# A nanobody on the helical face of a PqqD family protein

The surface this nanobody covers is mostly helical, with acidic side chains lying beside exposed leucines and a short loop. It belongs to a PqqD family protein from Alteromonadaceae, and the sequence here may be just one domain of it. All the structures and binding effects described are computed, not measured at the bench.

Target: MPNKPNAVKLAESALVQKVSEEMVILDVNNGQYYTLNEVAADMVELVRLGSSTDEIVNAICSQYDAKESEVEADLHALLATLLDKQLVYSVD

Starting nanobody: QVQLQESGGGLVQAGGSLRLSCAASGNTDVTDNMGWYRQAPGKEREFVAAILWKGVTSYADSVKGRFTISRDNAKNTVYLQMNSLKPEDTAVYYCASTRDGYWGQGTQVTVSS

In silico complex, binder last:
């Protein structure tokens, strides 16, 4: 059993739109929307393209010169939130 | 509507190199965030590499260090440079965009031992 999702996909009910460097996710089922800052937006785009969580951490660390442990924690917090709101789902 | 067309596949010996191209036509904004994927016979399609519009790149562990994704915005084309090819890289390679969910037609890469 995975102790964290290795692969997730964006739900079809989650509509993504880029606003400047940020992202808005609209949940078409309930009309709620969520704003994501630049780094979170990049994380979500990599999720949409099919990167695993470890691959996303590596990409973000390279782009933003950030500590791996901090990026890993931020990604997992983001994914936990999106999973709870059913905006993403695990695919294995 | 955006059309994606892959090219550059072929037969190559192990250790060789190929460069795949994914050319987009139609609405140019859909080429912002792109990925490469591959599917070997009898296997599920798997992620290979991604590039975001600002240049952020991500790679599957199995290809990291051997494959390089890049983009030429003037040509609306994304490339996958594949070096040090192995027989297990044999697959049909597809590109896709996040905006439309469209896939290209695929290009066959066959790596012989």
């Amino acid at each position: 059993m995975p102790n964290k999702p290795n692969a997730v996909k964006l739900a079809e009910s989650a509509l993504v739109q880029k606003v400047s460097e940020e992202m808005v996710i609209l949940d078409v089922n309930n009309g709620q929307y969520y704003t994501l800052n630049e780094v979170a937006a990049d994380m979500v785009e990599l999720v949409r393209l099919g990167s695993s969580t470890d691959e996303i951490v590596n990409a973000i660390c390279s782009q933003y010169d950030a500590k791996e442990s901090e990026v890993e924690a931020d990604l997992h917090a983001l994914l936990a939130t999106l999973l709870d709101k059913q905006l993403v789902y695990s695919v294995d | 509507q955006v059309q994606l067309q892959e090219s550059g596949g072929g037969l190559v010996q192990a250790g060789g190199s190929l460069r795949l191209s994914c050319a987009a036509s139609g609405n140019t904004d859909v080429t912002d965030n792109m990925g490469w994927y591959r599917q070997a016979p009898g296997k599920e399609r798997e992620f290979v590499a991604a590039i975001l519009w600002k240049g952020v790149t991500s790679y599957a562990d199995s290809v990291k260090g051997r494959f390089t994704i890049s983009r030429d915005n003037a040509k609306n084309t994304v490339y996958l440079q594949m070096n040090s090819l192995k027989p297990e890289d044999t697959a049909v390679y597809y590109c896709a965009s996040t905006r439309d969910g469209y896939w290209g037609q695929g290009t066959q890469v066959t790596v012989s031992s």

Numbering is sequential along each chain, not by an antibody scheme. In the starting model, binder Tyr37, Phe47, Ala50 and Thr98 gather around target Leu49, while CDR2 lies across the helices, with Leu52 against target Asp42, Glu45 and Leu46.

Each round mutates the reference, meaning the best design so far. Mutated residues are always the binder's, and the partners they touch are the target's.

## CDR2 and the acidic patch

Round 1 combines Lys54Glu and Tyr59Trp. Lys54 forms salt bridges with target Glu38 and Asp42 and a hydrogen bond to Tyr64, while Tyr59 only grazes Glu55. Honestly, the prediction looks like a big step backward, with no reliable docking left. Putting a carboxylate among carboxylates is the likely trouble, although the tryptophan may contribute.

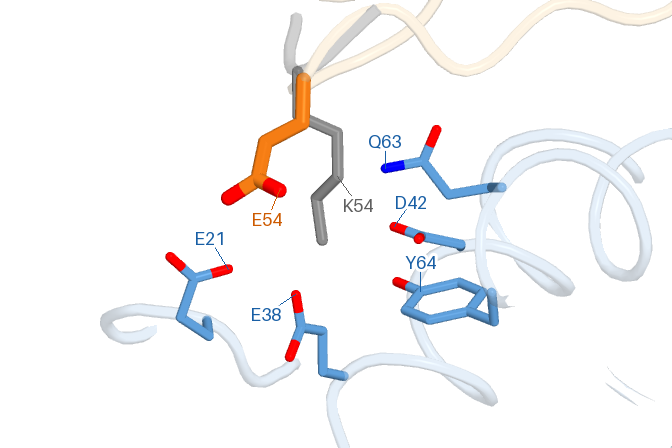
Lys54Glu near target Glu38, Asp42 and Tyr64, with the old side chain in gray, the new one in orange and target residues in blue. Each close-up shows one of several predicted models, with close polar atoms joined by dashes; only those that persist from model to model count as bonds in the text.

Round 2 brings Gly35Ser, Trp53Tyr and Arg99Lys. Gly35 brushes target Leu49, Trp53 rests on Glu21, and Arg99 has no lasting partner. Against the reference, this is predicted to be a far poorer binder, with no dependable pose. The two conservative swaps seem mild, so I suspect the added side chain beside Leu49, but nothing separates the three.

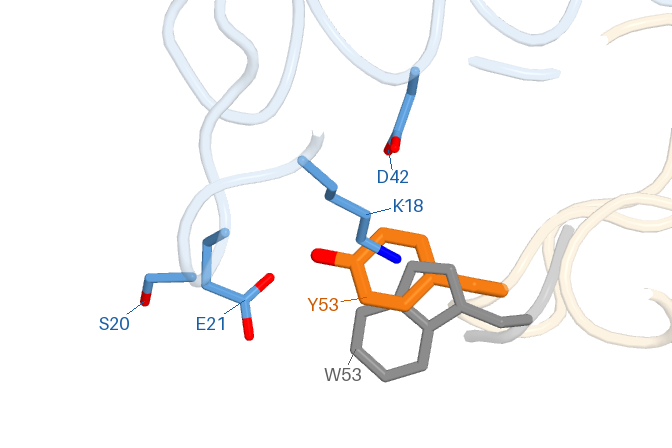
Trp53Tyr with target Lys18, Ser20, Glu21 and Asp42.

Round 3 tries Leu52Tyr, Ser58Gly and Arg99Tyr. Leu52 lies against target Asp42, Glu45 and Leu46, Ser58 touches Leu46 and hydrogen-bonds to Ser51, and Arg99 is unengaged. With these mutations, predicted affinity falls sharply and the placement becomes uncertain. A ring may not fit where the leucine sits, and glycine gives up the serine's hydroxyl; either could be enough.

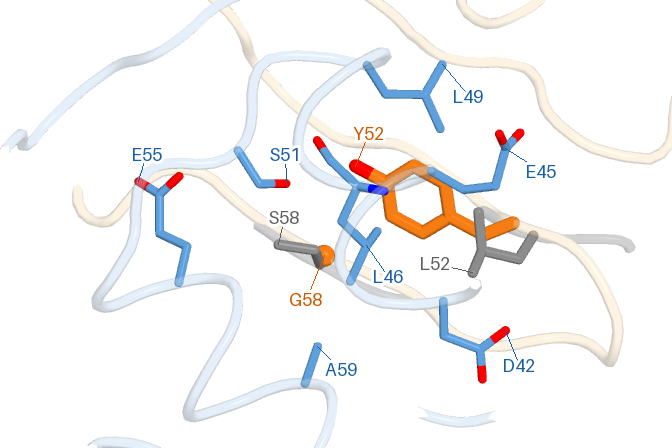
Leu52Tyr and Ser58Gly with target Asp42, Glu45, Leu46 and Ser51.

Round 4 makes Lys54Arg, Thr57Lys and Thr98Arg. Lys54 holds the acidic pair, Thr57 skims target Ala59, and Thr98 packs against Arg48 and Leu49 with a backbone hydrogen bond to Arg48. The predicted call is enhanced binding, so all three mutations enter the reference.

Arg54 now bridges target Glu21 and Asp42, lies against Glu38, and hydrogen-bonds to the Glu21 backbone and, through its own backbone, to Gln63. Binder Val56 also reaches Asp42. Lys57 remains peripheral, and Arg98 gives up the threonine's contacts. The broad guanidinium group at 54 is the plausible source of the gain, though it is not tested alone.

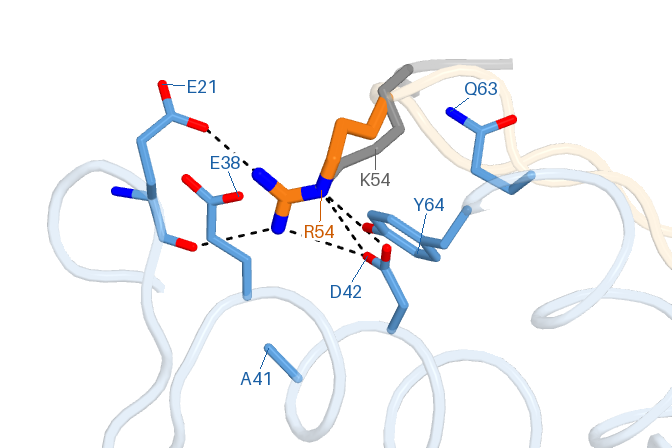
Lys54Arg with target Glu21, Glu38, Asp42, Gln63 and Tyr64.

## The margins and the Ser51 loop

Round 5 pairs Met34Glu with Tyr59His. The old residues make only glancing contact, with target Leu49 and Glu55 respectively. In the prediction this looks like a wash, and the reference stands. The replacements are just as distant, which probably explains it. Binder Arg54 lets go of Glu21 with no evident cost, suggesting that this link is dispensable.

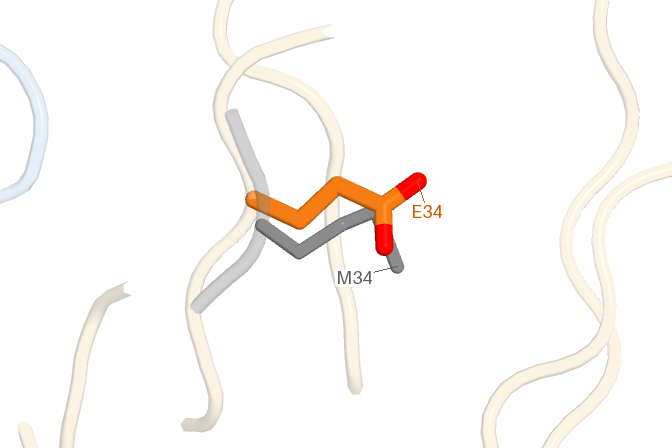
Met34Glu, with no target residue near enough to be drawn.

Round 6 combines Arg54Gln, Ser58Thr and Tyr59Lys. Arg54 sits among the target's acids, Ser58 bonds to Ser51 beside Leu46, and Tyr59 is at the edge of Glu55. The mutant is predicted to bind far more poorly than the reference and finds no convincing pose. Glutamine forfeits the salt bridges, while threonine keeps the hydroxyl but adds a methyl where space may be short. The blame cannot be divided.

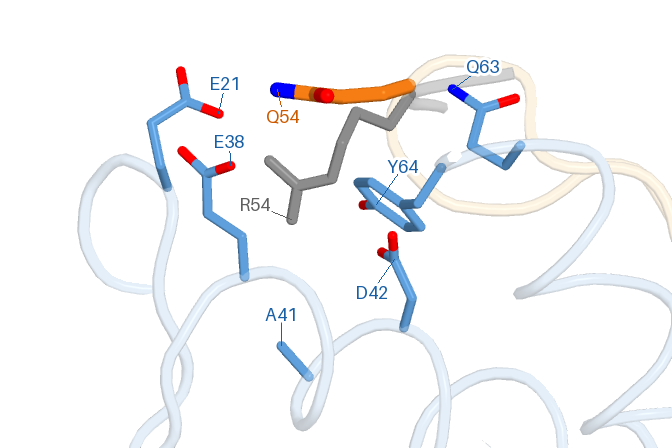
Arg54Gln with target Glu21, Glu38, Asp42 and Gln63.

Round 7 tests Lys57Thr and Arg99Glu. Lys57 skims target Ala59, and in this reference Arg99 hovers near Arg48, Leu49 and Gly50. Predicted affinity stays about where it was, so neither is kept. Glu99 packs against Leu49 and makes a main-chain hydrogen bond with Arg48, but its carboxylate finds no salt bridge, and binder Val56 slips off Asp42. The return to threonine suggests that Lys57 matters little.

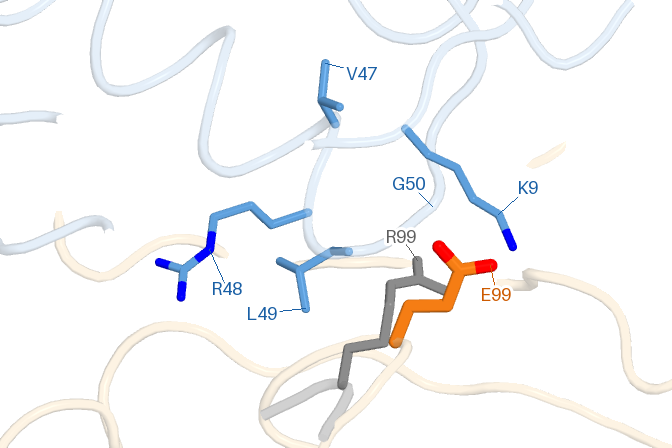
Arg99Glu with target Lys9, Arg48, Leu49 and Gly50.

Round 8 brings Asp32Tyr, Ser58His and Arg99Ser. Asp32 is just within reach of target Lys18, Ser58 is tucked against Leu46 and Ser51, and Arg99 is loosely placed by the loop. The computed verdict is greatly reduced binding, without a trustworthy pose. This is the third different replacement of Ser58 to accompany a collapse. Each has had company, but I infer that the site wants a small hydroxyl side chain.

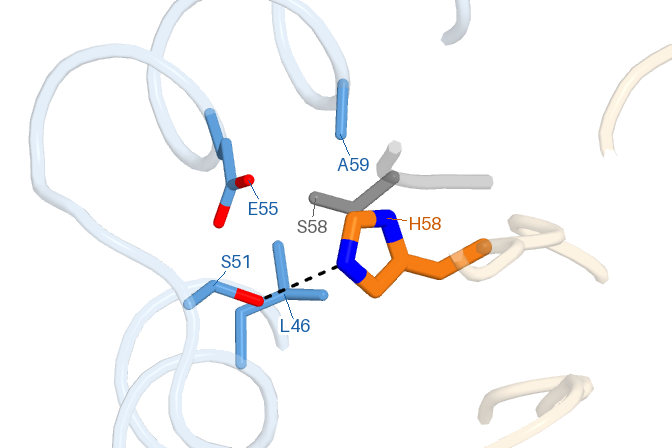
Ser58His with target Leu46, Ser51, Glu55 and Ala59.

## The strand lysines and the Arg48 backbone

Round 9 makes Trp53Gln, Arg54His and Arg99Tyr. Trp53 lies on target Lys18 and Glu21, Arg54 bridges Glu21 and Asp42, and Arg99 grazes the loop. Frankly, the modelled result is a draw, and the reference is unchanged.

Gln53 hydrogen-bonds to target Lys18, and His54 to Asp42 and Tyr64. Tyr99 packs against Lys9, Leu49 and Gly50 and pairs backbones with Arg48, while binder Val56 loses Asp42. Gains at 99 may offset the missing salt bridges. Evidently position 54 can manage with a mostly neutral donor in this setting, and Tyr99 alone is unlikely to explain round 3.

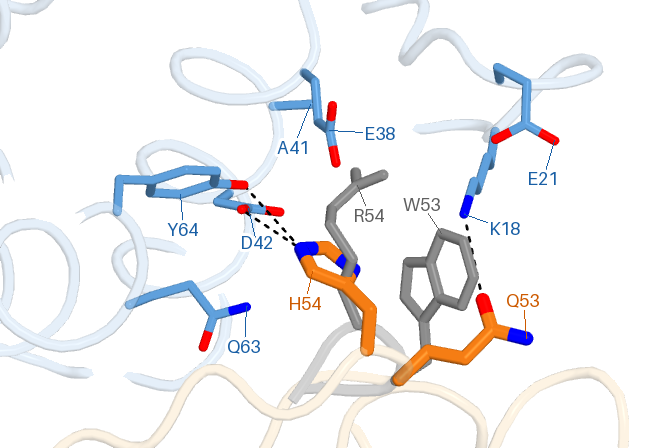
Arg54His and Trp53Gln with target Lys18, Glu21, Asp42 and Tyr64.

Round 10 pairs Trp53Lys with Arg99Asp. Again the tryptophan starts on target Lys18 and Glu21, and the arginine has little hold on Arg48, Leu49 or Gly50. Against the reference, the pair is predicted to make a better binder, and both mutations are carried forward.

Asp99 forms a salt bridge with target Lys9, bonds main chain to main chain with Arg48, and packs against Leu49 and Gly50. Lys53 merely sits near the like-charged Lys18, and binder Arg54 loses Glu21. Asp99 therefore seems the likelier contributor. Since Glu99 made no such bridge, side-chain length may matter as well as charge.

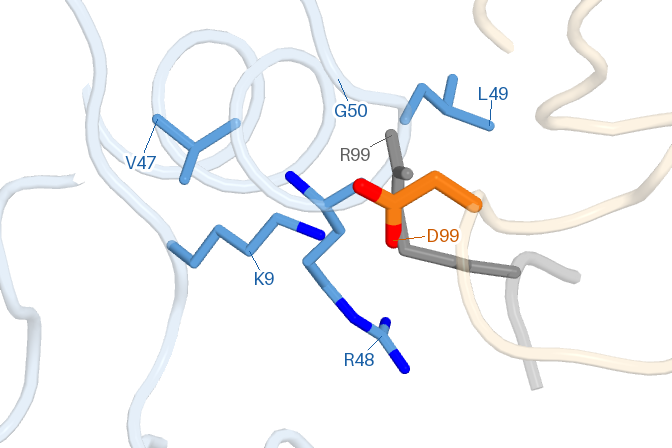
Arg99Asp with target Lys9, Arg48, Leu49 and Gly50.

Round 11 tries Lys53Ser and Arg54Lys. Lys53 neighbors target Lys18, while Arg54 bridges Asp42, lies against Glu38, and has backbone-mediated bonds with Glu38 and Gln63. Modelled affinity holds level, so the reference stays. Ser53 has no stable partner, Lys54 bridges Glu21, Glu38 and Asp42 and bonds to Tyr64, and binder Val56 leaves Asp42. Either cation appears to serve at 54, which tempers the credit given to arginine in round 4.

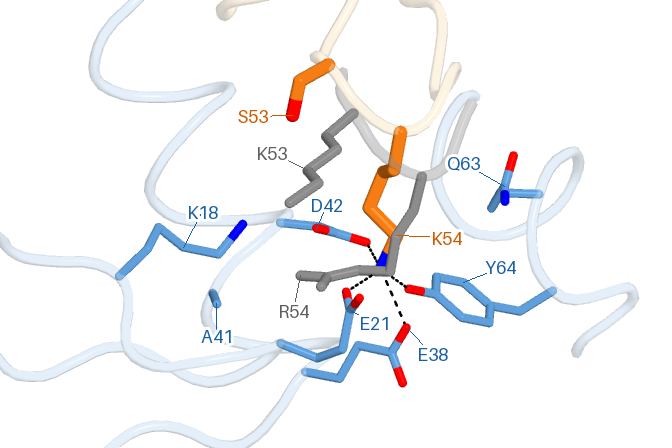
Arg54Lys and Lys53Ser with target Lys18, Glu21, Glu38, Asp42 and Tyr64.

Round 12 combines Lys57Ile, Arg98Asp and Asp99Met. Lys57 brushes target Ala59, Arg98 sits near the like-charged Arg48, and Asp99 holds Lys9 and the loop. The predicted call is no real effect on binding, and nothing is kept.

Ile57 stays marginal and Met99 disengages. Asp98, however, bridges target Lys18 and Arg48, makes a backbone hydrogen bond to Arg48 and packs against Leu49, though it comes close to Glu45. Binder Asp61 also regains a backbone bond to Glu55. I read this as one CDR3 aspartate standing in for another.

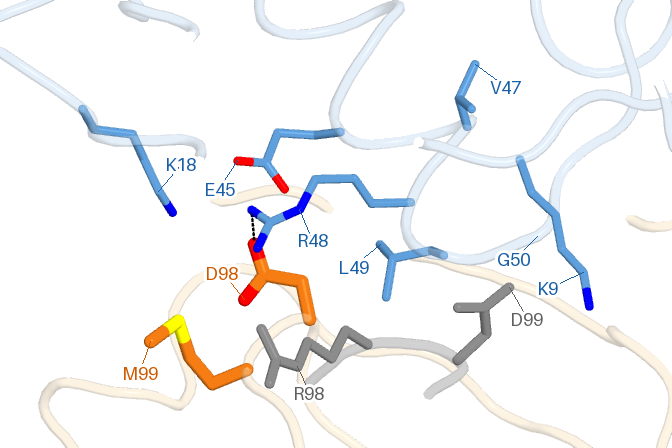
Arg98Asp and Asp99Met with target Lys9, Lys18, Glu45, Arg48 and Leu49.

## Around Leu49 and Gln63

Round 13 makes Val56Arg and Ser97Ile. Val56 nestles among target Asp42, Ala59 and Gln63, and Ser97 has only a light touch on Leu49. This one looks like a large step backward in the prediction, with no settled docking. Arginine may be too long for the valine's niche despite the nearby acid, or isoleucine may crowd Leu49.

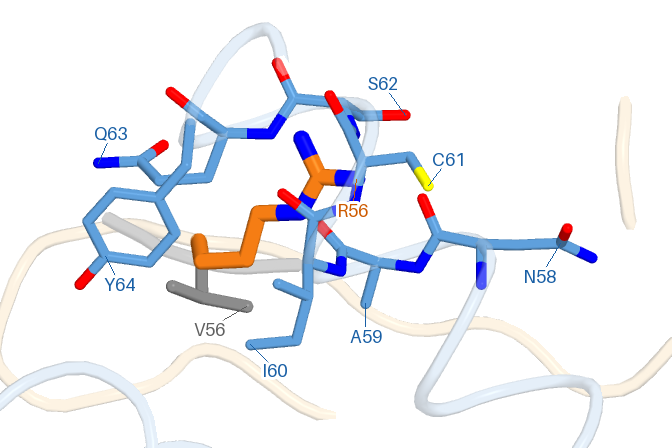
Val56Arg with target Ala59, Ile60, Gln63 and Tyr64.

Round 14 brings Asn33Pro, Ala50Glu and Asp99Ala. Asn33 rests on target Glu45, Ala50 on Leu49, and Asp99 bridges Lys9. Compared with the reference, the mutant is predicted to be a much poorer binder, and no credible pose emerges. Each change has a possible cost: proline constrains CDR1, glutamate puts charge against a leucine, and alanine drops the salt bridge with no acid at 98 to compensate.

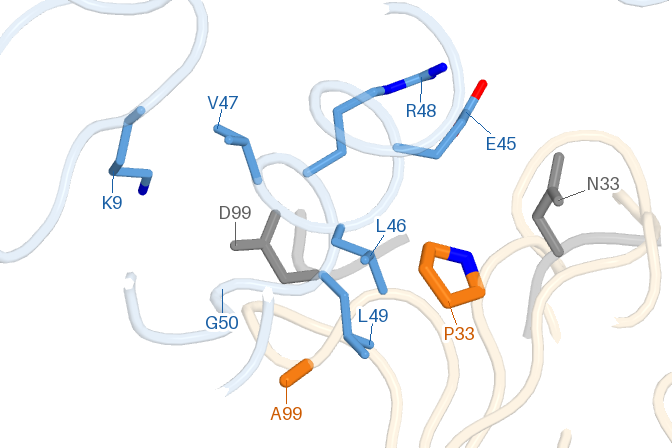
Asp99Ala and Asn33Pro with target Lys9, Glu45, Arg48 and Leu49.

Round 15 tests Gly35Gln, Arg98Gln and Asp99Ser. Gly35 lies just off target Leu49, Arg98 is near Arg48, and Asp99 engages Lys9 and the loop. With these three, predicted affinity falls, and they are set aside.

Gln35 now presses on target Leu49, but binder Tyr37 loses its hydrogen bond to that residue's backbone, and binder Phe47 comes off Gly50 and Ser51. Gln98 and Ser99 hardly reach the target. New contacts from binder Val56 to target Tyr64 and from binder Lys64 to target Glu55 do not make up the difference. The glutamine at 35 may wedge the framework away just as CDR3 loses its hold.

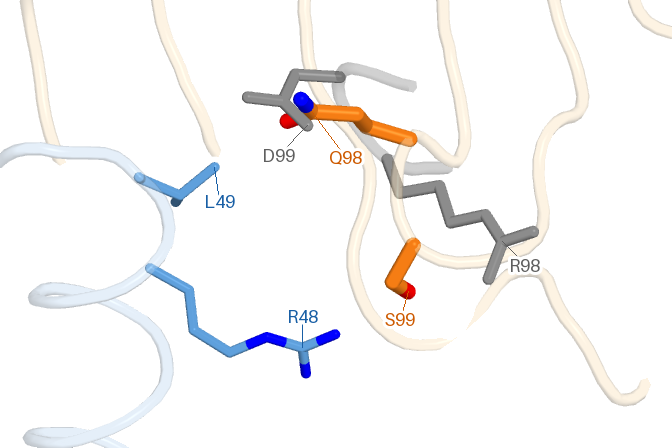
Asp99Ser and Arg98Gln with target Arg48 and Leu49.

Round 16 pairs Gly35Lys with Lys53Gly. Gly35 borders target Leu49, and Lys53 has only its proximity to Lys18. The computed call is severely reduced binding, with the pose unresolved. Position 53 has accepted quite varied side chains, whereas every variant at 35 has fared badly. Crowding at Leu49 is the simpler explanation, although glycine could also loosen CDR2.

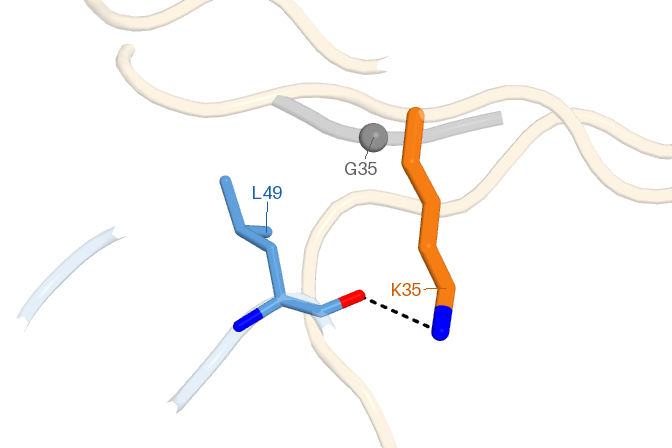
Gly35Lys with target Leu49.

Round 17 makes Met34Ile and Val56Ile. Met34 skirts target Leu49, and Val56 packs against Asp42, Ala59 and Gln63. The prediction looks like an even trade, and the reference holds. Ile34 remains peripheral. Ile56 keeps the valine's partners and adds Tyr64, but binder Arg54 loses its backbone bond to Gln63 and binder Ser58 lifts off Leu46. The extra carbon seems to gain packing at its neighbors' expense.

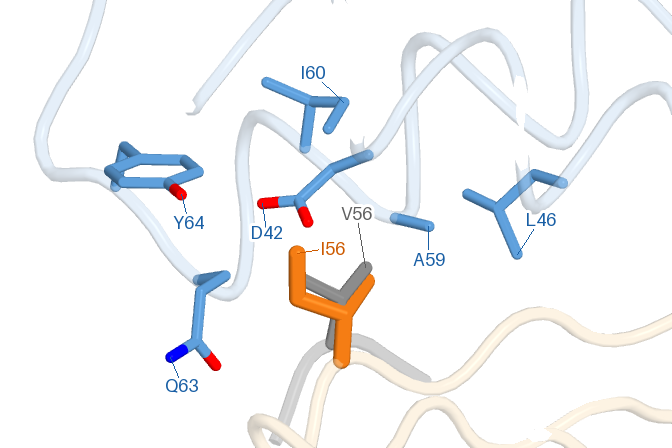
Val56Ile with target Asp42, Leu46, Ala59, Gln63 and Tyr64.

Round 18 combines Val56Ile with Lys57His. Val56 occupies the same niche, and Lys57 skims target Ala59. Against the reference, this is predicted to be a poorer binder, and it is not kept. Ile56 retains Asp42, Ala59 and Gln63 but misses Tyr64 this time, and the bond from binder Arg54 to Gln63 is again lost. His57 scarcely touches the target, so the contacts explain the drop only partly.

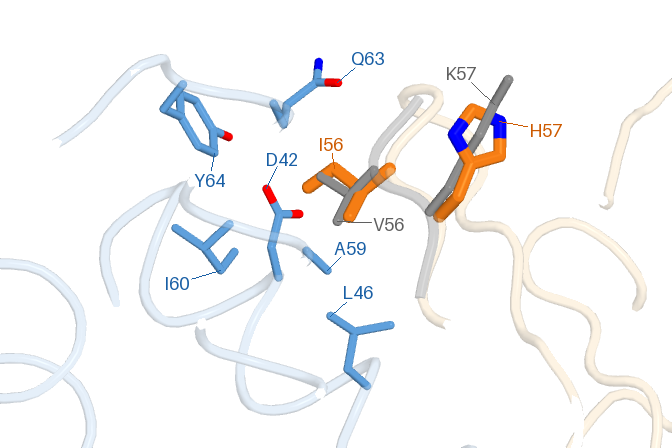
Val56Ile and Lys57His with target Asp42, Ala59, Gln63 and Tyr64.

## What this surface asks of a binder

The best design overall is the one from round 10, carrying Trp53Lys, Lys54Arg, Thr57Lys, Thr98Arg and Arg99Asp. Its interface is modelled with confidence, and it is predicted to bind far better than the starting nanobody.

Final nanobody: QVQLQESGGGLVQAGGSLRLSCAASGNTDVTDNMGWYRQAPGKEREFVAAILKRGVKSYADSVKGRFTISRDNAKNTVYLQMNSLKPEDTAVYYCASRDDGYWGQGTQVTVSS

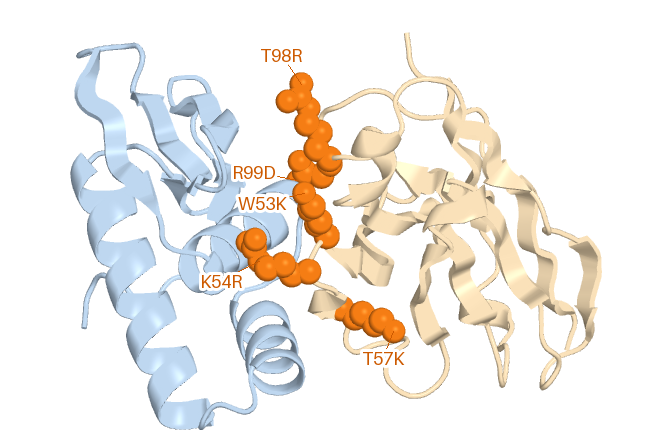
The whole final complex, with the target in pale blue, the binder in pale orange and side chains that differ from the start as orange spheres.

The predictions favor a close fit around target Leu49 and its loop, supplied by binder Tyr37, Phe47 and a small Ala50, with Gly35 leaving room. On the helices they favor keeping binder Asn33 against Glu45, Leu52 over Leu46, a compact Val56 beside Gln63, and Ser58 bonded to Ser51.

On either side of that core, they favor complementary charge. Binder position 54 suits arginine or lysine facing target Glu38 and Asp42, with histidine tolerated in one combination. CDR3 suits an aspartate, either at 99 facing target Lys9 or perhaps at 98 facing Lys18 and Arg48. Binder positions 34, 53, 57 and 59 accept some variety, and the like-charge pairings of Lys53 and Arg98 appear to be tolerated passengers.

Since every mutation was tested in company, the warnings are inferences. The predictions argue against an acid at binder position 50 or 54, any side chain at 35, much added bulk at 52 or 56, and replacing Ser58.